User: How does this starting antibody Fv sit on its target, a DUF2789 domain-containing protein?

Target: MDTTPVDLSHLFEQLGLEGQPNAIAQFMATHKLTSQIHFIEAPFWTQAQKSFLTEALEADAQWTELIEQLDTQLRKP

Starting design: VH: QVQLQESGAGLVKPSETLSLTCGVAGGYNRLLPKSWIRQPPGKGLEWIGEIYGEDSTNYNPSLKSRVTISVDTSKSQFSLKLSSVTAADTAVYYCARSIASKKGRLYFGYWGQGTLVTVSS VL: DIQMTQSPSILSASVGDRVTITCRASQSISDKLAWYQQKPGKAPTLVIYDADTLQSGVPSRFSGTESGTEFTLTISSLQPDDFATYYCQQSDSYPWTFGQGTKLEIK

Predicted structure:
């Protein structure tokens, strides 16, 4: 059973996205958020992705800090 | 359990700045919006604005020129400043933290008890 | 701004009654609607979100429905604890807006 701490690649794979560094960088470059769009309301999430992200945020556990890091990156120009 | 508590002066003179702080216990969660909402005595609720993430803010356009919402993450607190107050700003002020629904929508799930701020000469 | 119009403004009812409170949005908001309950001197509490989903801890006698831009809160058998003011709130577009409230009073 894998007990390794999760990282951003693991988060992307949970979202059904490619988790390689180049794929993550490309995602961040092509998906941006303004201040009037909350992370979980973003138009590019699927319903399944929204459900996972919502549960992860309310659980406030292993995924929360990674989701916060992703939010910060998606708001950079 | 998430708990919110408003603090600040309950009496403010006209033309001065109303200043309140909300402490969040049991789960600040930067990505879930923290809002200020007010209720004039005997009247309905008005959303003032919110803060979330690093420094993302949204303000009610009716108040935008006078409102600043800020965060002190090290103290798990967020604050409201409302400048140039008049008697019309007399209200109970609530802080709130949103919850996220599985459909990715945000609603005011946790509220402070509220604090009355009176604007009077 | 999206205007939320509640009716009635005041509703008198007895324990055990089935009551219905209505909220109408000035434009389509999908199911992005919440209901809050507020007792005198207390903060509002979330009852229903996404138009028809009960918040944790809310009794099953509360329910919500929608039809177009009209949203309904129903209490199937009114209990003493349910006498309060109820507000709807839309989460579709900034600014977030509330209905003017419906005061549910004991008859």
């Amino acid at each position: 059973m894998d007990t390794t701490p999760v990282d951003l690649s693991h988060l992307f794979e949970q979202l059904g996205l490619e988790g390689q560094p180049n794929a993550i960088a490309q995602f961040m470059a092509t998906h941006k958020l303004t201040s009037q769009i909350h992370f979980i309301e973003a138009p590019f999430w699927t319903q399944a992705q929204k459900s996972f992200l919502t549960e992860a945020l309310e659980a406030d556990a292993q995924w929360t800090e990674l989701i916060e890091q992703l939010d910060t990156q998606l708001r950079k120009p | 359990q998430v708990q919110l508590q408003e603090s600040g002066a309950g009496l403010v003179k006209p033309s001065e700045t109303l200043s309140l702080t909300c402490g969040v216990a049991g789960g600040y969660n930067r990505l879930l919006p923290k809002s200020w909402i007010r209720q004039p005595p005997g009247k309905g609720l008005e959303w003032i604005g919110e803060i979330y993430g690093e420094d993302s803010t949204n303000y009610n356009p009716s108040l935008k020129s006078r409102v600043t919402i800020s965060v002190d993450t090290s103290k798990s607190q967020f604050s409201l400043k409302l400048s140039s107050v008049t008697a019309a700003d007399t209200a109970v002020y609530y802080c709130a933290r949103s919850i996220a629904s599985k459909k990715g929508r945000l609603y005011f799930g946790y509220w402070g008890q509220g604090t009355l701020v009176t604007v009077s000469s | 701004d999206i205007q939320m119009t509640q009716s009635p403004s005041i509703l008198s009812a007895s324990v055990g009654d089935r009551v219905t409170i209505t909220c109408r949005a000035s434009q389509s908001i999908s199911d992005k609607l919440a209901w809050y309950q507020q007792k005198p001197g207390k903060a509002p509490t979330l009852v229903i979100y996404d138009a028809d989903t009960l918040q944790s801890g809310v009794p099953s006698r509360f329910s919500g429905t929608e039809s177009g831009t009209e949203f309904t809160l129903t209490i199937s058998s009114l209990q003493p604890d349910d006498f309060a003011t109820y507000y709807c709130q839309q989460s579709d577009s900034y600014p977030w807006t509330f209905g003017q409230g419906t005061k549910l009073e004991i008859k």

Model: It leans mostly on its heavy chain. H: and L: mark heavy and light chain residues, target residues have no prefix, and numbering is sequential along each chain. All structures and binding effects here come from computed models of the complex, not from measurements.

In CDR-H1, H:Leu31 nestles among Leu57, Ile67, Glu68 and Asp71. In CDR-H2, H:Tyr52 lies against His38 and Arg75, while H:Glu50 hydrogen-bonds to His38, as does the light chain's L:Tyr94. CDR-H3 sets H:Leu106 against His38, Ile40 and Glu41, and forms salt bridges from H:Arg97 to Glu58 and H:Lys102 to Glu55. This design is the parent sequence until a mutant improves on it.

User: Could H:Thr57Gln/H:Leu106Asn cost the binder some of its grip?

Model: Yes, the predicted grip loosens, so the parent stays. H:Asn106 loses leucine's contacts with His38, Ile40 and Glu41, and H:Lys102 trades Gln47 and Glu55 for Lys50 and Ser51. Position H:57 has no lasting contact either way. Losing nonpolar packing is the likely cost, though the swaps aren't separated.

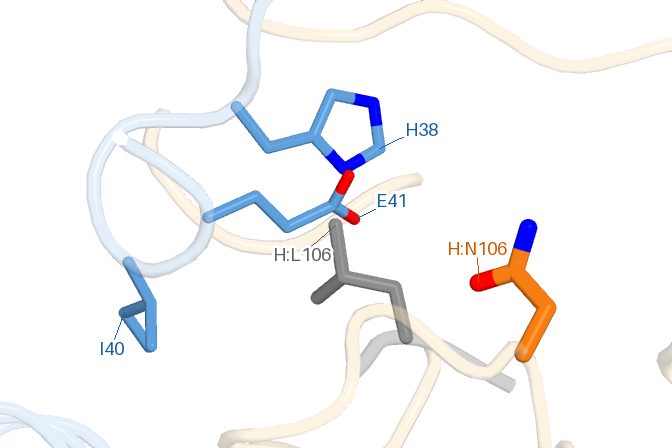
H:Leu106Asn beside His38, Ile40 and Glu41, with the old side chain gray, the new one orange and target residues blue. In every panel, a dashed line is a polar contact in that particular model; only those that persist from model to model count as bonds in the text.

User: Would H:Arg30Lys/H:Ser56Tyr/H:Ser101Leu outcompete the parent sequence?

Model: Plausibly not; the models look evenly matched, and the parent stays. H:Lys30 meets Glu68 as arginine does, and H:Tyr56 reaches Arg75. However, the backbone hydrogen bond from H:101 to Thr54 disappears, along with H:Lys102's links to Gln47 and Glu55. Gains and losses may cancel.

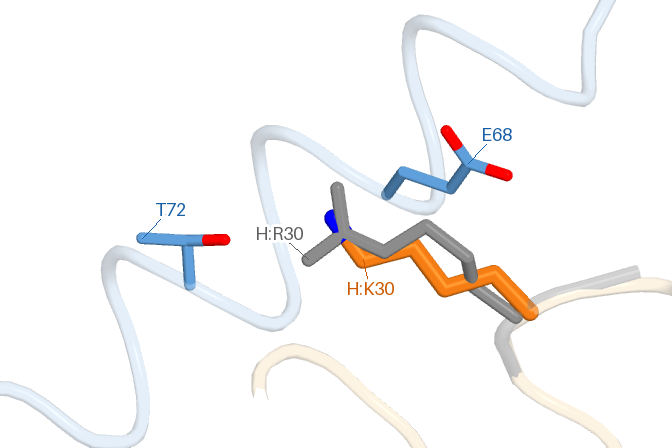
H:Arg30Lys beside target Glu68 and Thr72.

User: Is H:Leu31His/H:Ser101Asn worth pursuing for binding?

Model: No, it is predicted to bind worse. H:Asn101 keeps the backbone bond to Thr54. H:His31 adds hydrogen bonds to Asp71 and, through backbone, His38, but loses Ile67. This partly hydrophobic patch may value leucine's fit above extra polar bonds.

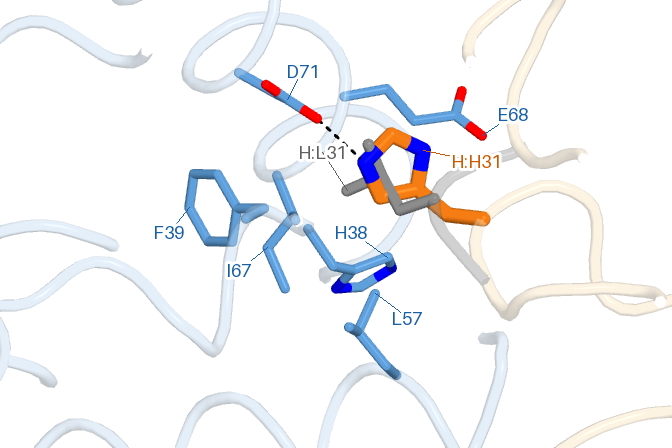
H:Leu31His among target His38, Leu57, Ile67, Glu68 and Asp71.

User: Could H:Lys102Ile/H:Lys103Arg loosen the grip?

Model: No, the modelled grip stays about as before, and neither swap is adopted. H:Ile102 gives up the Glu55 salt bridge but retains the backbone bond to Gln47. H:Arg103, like lysine, only grazes Gln47 and Lys50. That salt bridge appears dispensable.

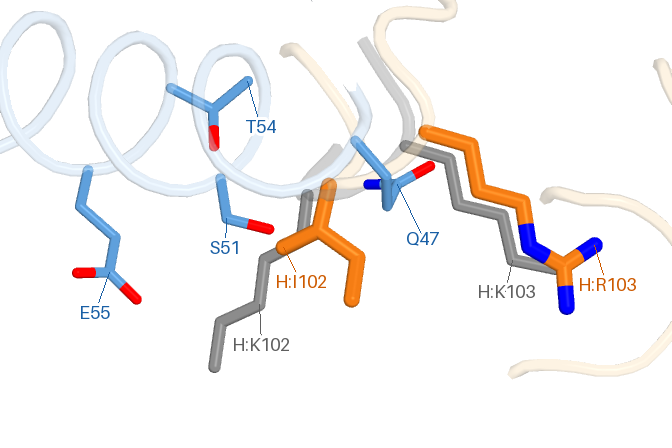
H:Lys102Ile/H:Lys103Arg near target Gln47, Ser51, Thr54 and Glu55.

User: Would H:Tyr52Glu/H:Ile99Tyr/H:Ser101Gln beat the parent sequence to the target?

Model: No, it is expected to lose badly, and no reliable binding mode emerges. The swaps remove the ring lying against His38 and Arg75 and enlarge residues near Glu58 and Thr54. Replacing aromatic packing with a charge could be responsible, but so could crowding.

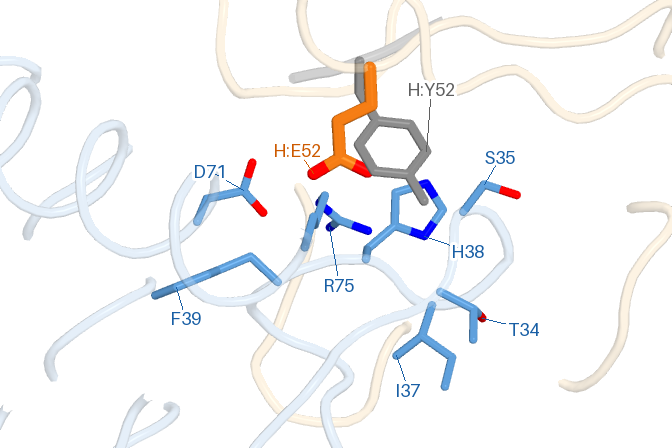
H:Tyr52Glu laid onto the parent's pose, near target Ile37, His38 and Arg75.

User: Does H:Lys102Ile/H:Leu106Ile merit pursuing?

Model: No, predicted binding is far worse, with no dependable placement on the target. Since H:Ile102 is tolerated alongside H:Arg103, suspicion falls on H:Ile106. Isoleucine branches closer to the backbone than leucine and may fit poorly against His38, Ile40 and Glu41, despite being similarly hydrophobic.

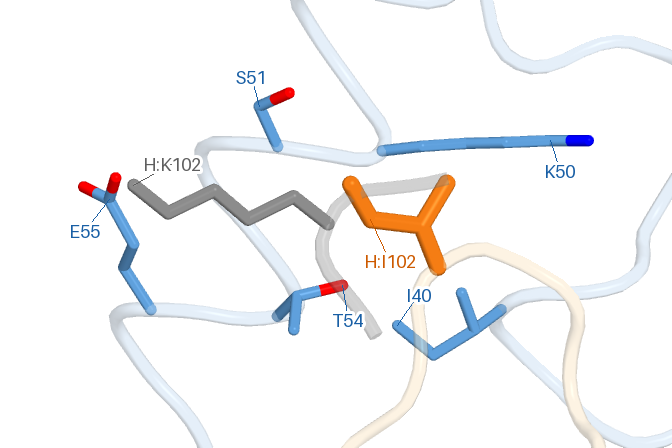
H:Lys102Ile near target Lys50, Ser51, Thr54 and Glu55.

User: Could H:Leu32Met/H:Glu50Thr/H:Leu106Ser weaken the binder's hold?

Model: Yes, the computed hold weakens sharply, and the binding geometry is uncertain. H:Leu32 only brushes Glu58 in the parent, but H:Glu50 and H:Leu106 both engage His38. Shortening both plausibly strips that histidine of its hydrogen bond and packing together.

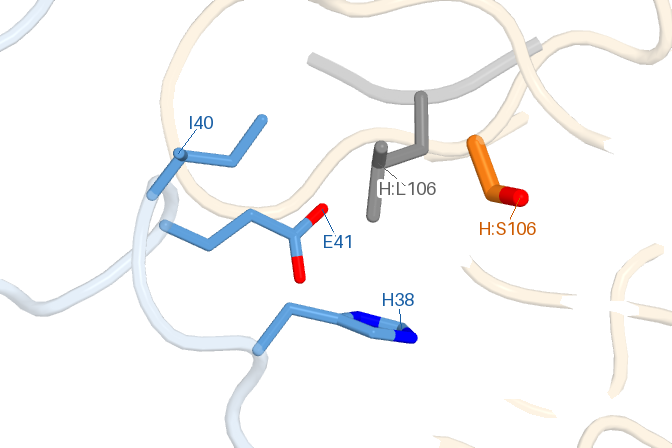
H:Leu106Ser laid onto the parent's pose, beside target His38, Ile40 and Glu41.

User: Would H:Tyr52Phe/H:Asn58Gly outcompete the parent sequence?

Model: Yes, the predictions suggest it would, and it becomes the parent sequence. H:Phe52 gives up tyrosine's Arg75 contact and hydrogen bond to the Ile37 backbone, lying along Gln36, Ile37 and His38. H:Gly58 sheds faint contacts with Ser35 and Gln36. Meanwhile H:Leu31 gains Phe39, and H:Ser56 bonds to the Ser35 backbone. The loops may settle more snugly, though neither swap earns sole credit.

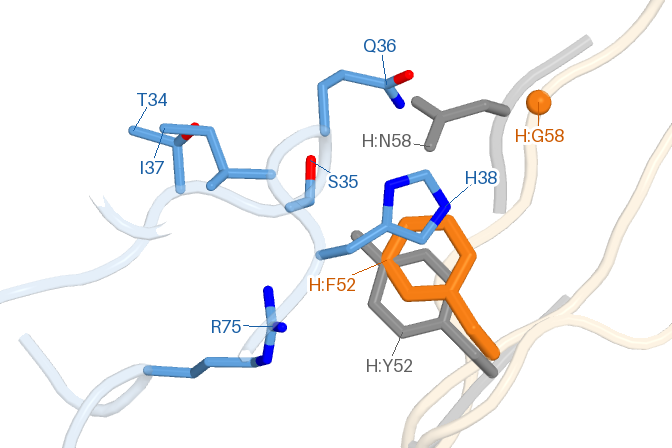
H:Tyr52Phe/H:Asn58Gly beside target Ser35, Gln36, Ile37, His38 and Arg75.

User: Is H:Phe52Tyr/L:Ile29Val worth pursuing?

Model: Not for binding, which is predicted to be about unchanged. H:Tyr52 still meets His38 and bonds to the Ser35 backbone, while H:Ser56 loses its bond there. Position L:29 makes no stable contact before or after. Either ring seems acceptable in this setting.

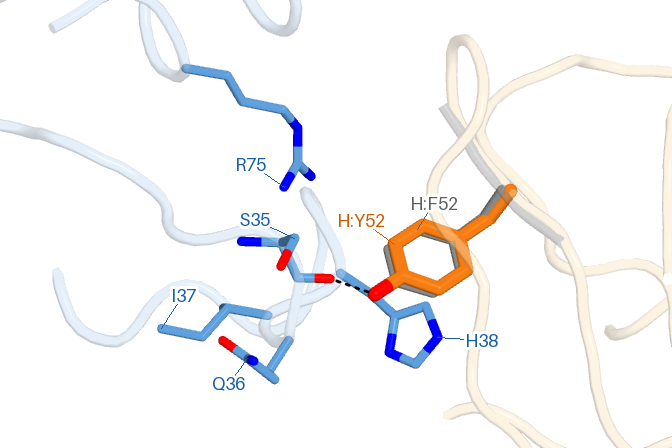
H:Phe52Tyr beside target Ser35, Gln36, Ile37 and His38.

User: Could H:Ser56Trp/H:Lys103Trp cost some grip?

Model: Yes, the predicted grip loosens greatly, so both are dropped. H:Trp56 replaces the Ser35 hydrogen bond with packing against Ser35 and Arg75, and H:Trp103 leans on Gln47. Elsewhere, H:Glu50 loses its bond to His38, H:Arg30 its bond to the Glu68 backbone, and H:Leu31 its Phe39 contact. The bulky rings may push the binder out of position.

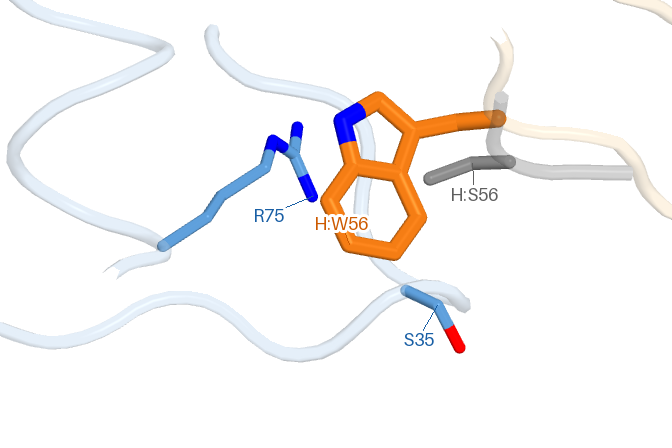
H:Ser56Trp beside target Ser35 and Arg75.

User: Would H:Asn29Arg/L:Tyr94Asp win against the parent sequence?

Model: Yes, it is expected to win, and both swaps carry forward. Where asparagine bonds to the Leu57 backbone, H:Arg29 bonds to the Glu58 backbone and rests against Glu58 and Asp60. A long, positive side chain plausibly suits this acidic patch. L:Asp94 drops tyrosine's glancing contacts with Gln36 and His38 and may also contribute. The gain comes despite H:Ser56 losing its Ser35 bond.

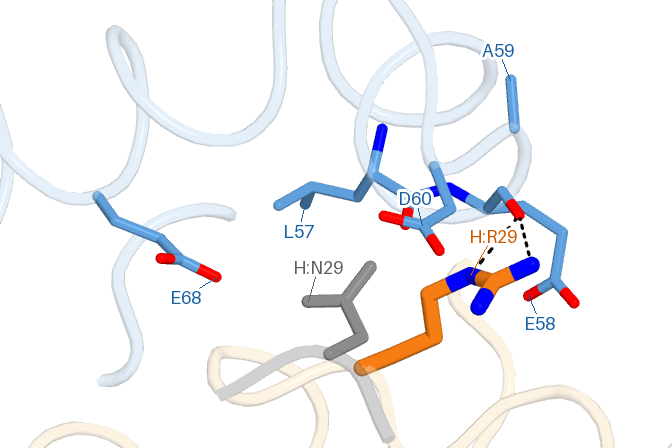
H:Asn29Arg near target Leu57, Glu58 and Asp60.

User: Is H:Phe52Tyr/H:Gly104Lys worth following up?

Model: No, modelled binding is far worse, and the complex is too uncertain to read contacts from. Tyrosine is tolerated at H:52 in earlier designs, which points toward H:Lys104. The parent's glycine skims Ile40, Glu41 and Lys50, where lysine might crowd the surface or distort the loop.

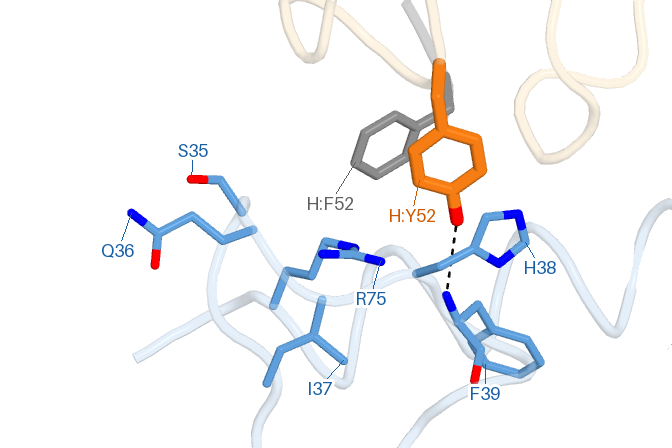
H:Phe52Tyr near target Ile37, His38, Phe39 and Arg75.

User: Could H:Leu31Val/H:Phe52Val/H:Ala100Val weaken the grip?

Model: Yes, the predicted grip falls steeply, with no trustworthy pose, so the parent stays. Valine shortens H:31's reach toward Phe39, Leu57 and Ile67, removes the ring against Ile37 and His38, and adds bulk beside Ile40 and Thr54. All three remain hydrophobic, suggesting that shape matters.

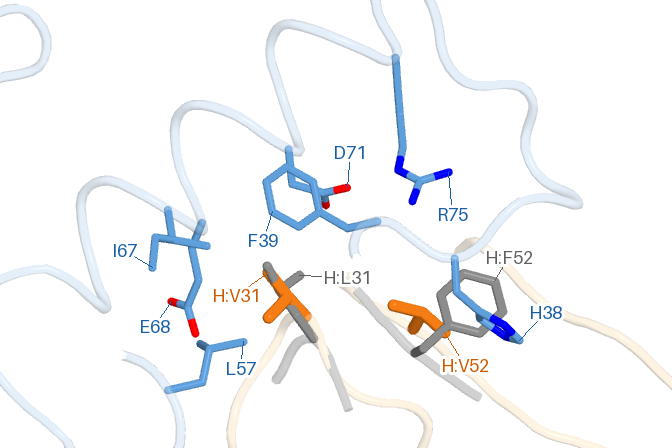
H:Leu31Val/H:Phe52Val among target His38, Phe39, Leu57 and Ile67.

User: Would H:Tyr28Trp/H:Ser56Asn/H:Gly58Asn outcompete the parent sequence?

Model: Yes, by prediction it would, and it becomes the new parent. From positions previously making little or no contact, H:Asn56 bonds to the Ser35 backbone and H:Asn58 to the Gln36 backbone. H:Asn58 and H:Phe52 also rest against Gln36. Amides seem suited to this loop's backbone here, although the starting design's H:Asn58 only skims it. Neither ring at H:28 has a lasting contact, so contacts cannot explain any role it has.

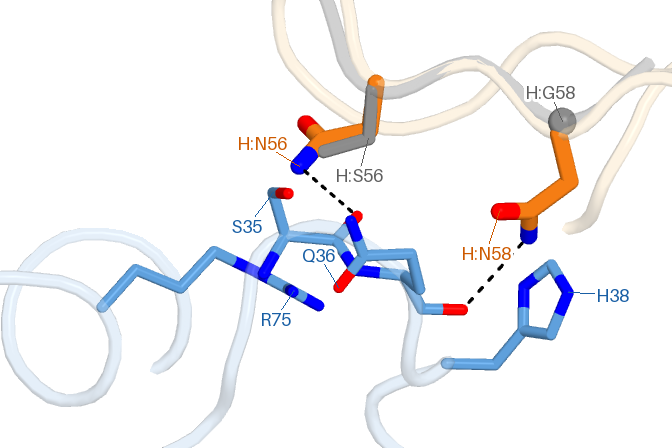
H:Ser56Asn/H:Gly58Asn beside target Ser35, Gln36, His38 and Arg75.

User: Is H:Arg30Gln/H:Asn58Val/H:Ser101Thr worth pursuing for binding?

Model: No, it is computed to bind far worse. H:Gln30 still touches Glu68 but cannot form arginine's salt bridge. H:Val58 touches Gln36 without the hydrogen bond, and H:Thr101 loses the backbone bond to Thr54. H:Glu50's bond to His38 and H:Leu31's Phe39 contact also go. These losses probably add up.

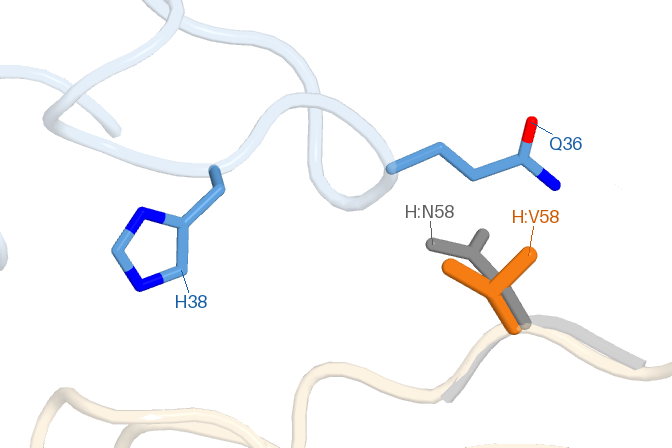
H:Asn58Val beside target Gln36 and His38.

User: Could H:Phe52Asp/H:Asn56Gln/H:Lys103Ser cost the binder some hold?

Model: Yes, the expected hold is much weaker, with no convincing pose, and the parent stays. Aspartate removes the ring along Gln36, Ile37 and His38, glutamine lengthens the amide that bonds to Ser35, and serine replaces a peripheral lysine. Every mutant lacking a ring at H:52 fares badly, though always with other swaps.

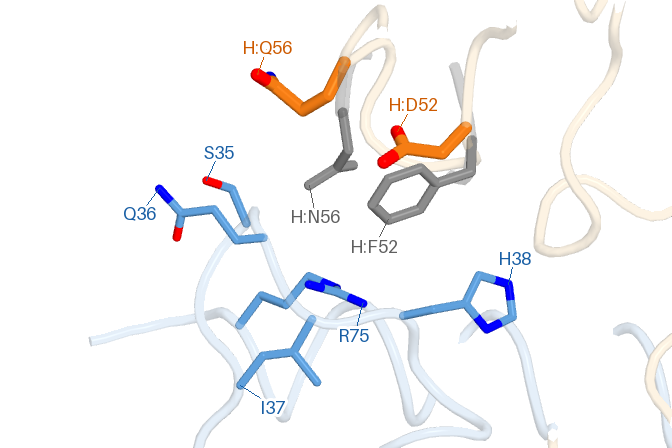
H:Phe52Asp/H:Asn56Gln near target Ser35, Gln36, Ile37 and His38.

User: Would H:Arg97Tyr/H:Leu106Glu displace the parent sequence from the target?

Model: No, it is predicted to lose heavily and cannot be placed reliably. Tyrosine cannot reproduce H:Arg97's salt bridge with Glu58, and glutamate would put a negative charge beside Ile40 and Glu41, where leucine packs. Either could undermine the interface.

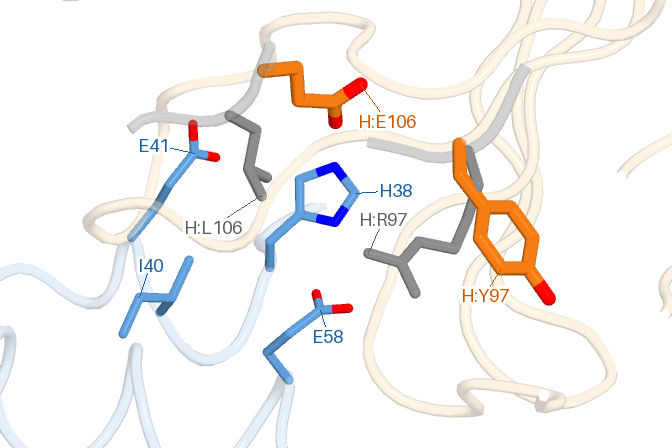
H:Arg97Tyr/H:Leu106Glu laid onto the parent's pose, near target His38, Ile40, Glu41 and Glu58.

User: Does H:Arg29Asn/H:Asn56Ser merit pursuing?

Model: No, predicted binding is worse. H:Asn29 leaves Glu58 for the Leu57 backbone, while H:Ser56 keeps the Ser35 bond. New hydrogen bonds from H:Arg30 to Thr72 and the Glu68 backbone apparently don't compensate. This supports arginine at H:29 without isolating it.

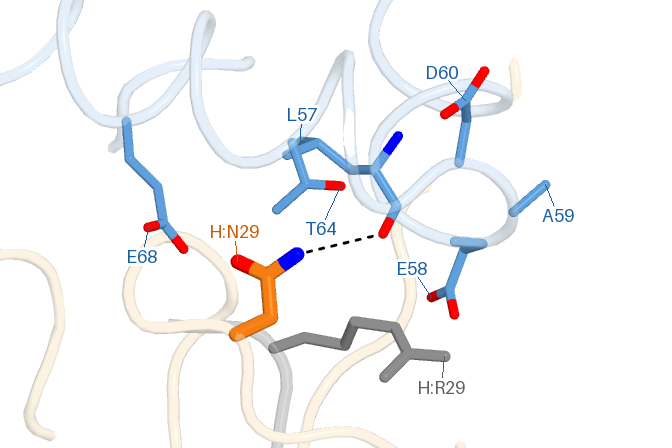
H:Arg29Asn near target Leu57, Glu58 and Asp60.

User: Which design comes out best overall?

Model: The current parent sequence, carrying H:Tyr28Trp/H:Asn29Arg/H:Tyr52Phe/H:Ser56Asn/L:Tyr94Asp, with H:58 back at its original asparagine. It is predicted to bind far better than the start, through a confidently modelled interface.

Its sequence: VH: QVQLQESGAGLVKPSETLSLTCGVAGGWRRLLPKSWIRQPPGKGLEWIGEIFGEDNTNYNPSLKSRVTISVDTSKSQFSLKLSSVTAADTAVYYCARSIASKKGRLYFGYWGQGTLVTVSS VL: DIQMTQSPSILSASVGDRVTITCRASQSISDKLAWYQQKPGKAPTLVIYDADTLQSGVPSRFSGTESGTEFTLTISSLQPDDFATYYCQQSDSDPWTFGQGTKLEIK

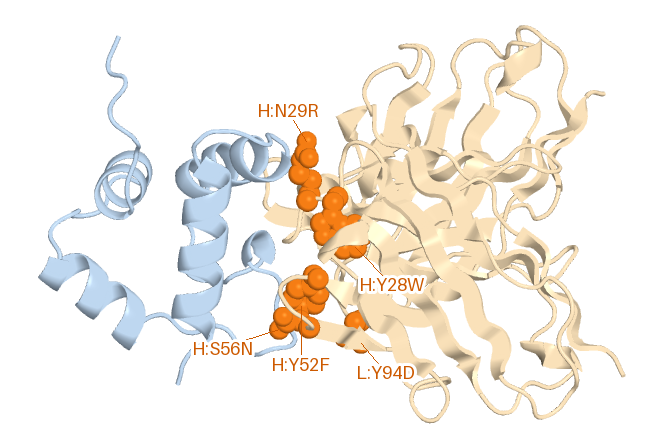
The whole final complex, with the target pale blue, the binder pale orange and side chains that differ from the start as orange spheres.

User: What does this target want from a binder?

Model: The predictions favor closely fitted nonpolar packing: leucine at H:31 against Phe39, Leu57 and Ile67, phenylalanine or tyrosine at H:52 against His38, and leucine at H:106 against His38, Ile40 and Glu41. Around these, they favor arginines at H:29, H:30 and H:97 facing Glu58 and Glu68, glutamate at H:50 bonding to His38, and small hydrogen-bonding side chains such as asparagine at H:56 and H:58 along the backbone of Ser35 and Gln36. The charge at H:102 looks optional.

They argue against shrinking, reshaping or adding polarity to the three packing residues, especially with acids, and against tryptophans at H:56 and H:103 together or lysine at H:104. Because every mutant combines swaps, these preferences for single positions remain inferences.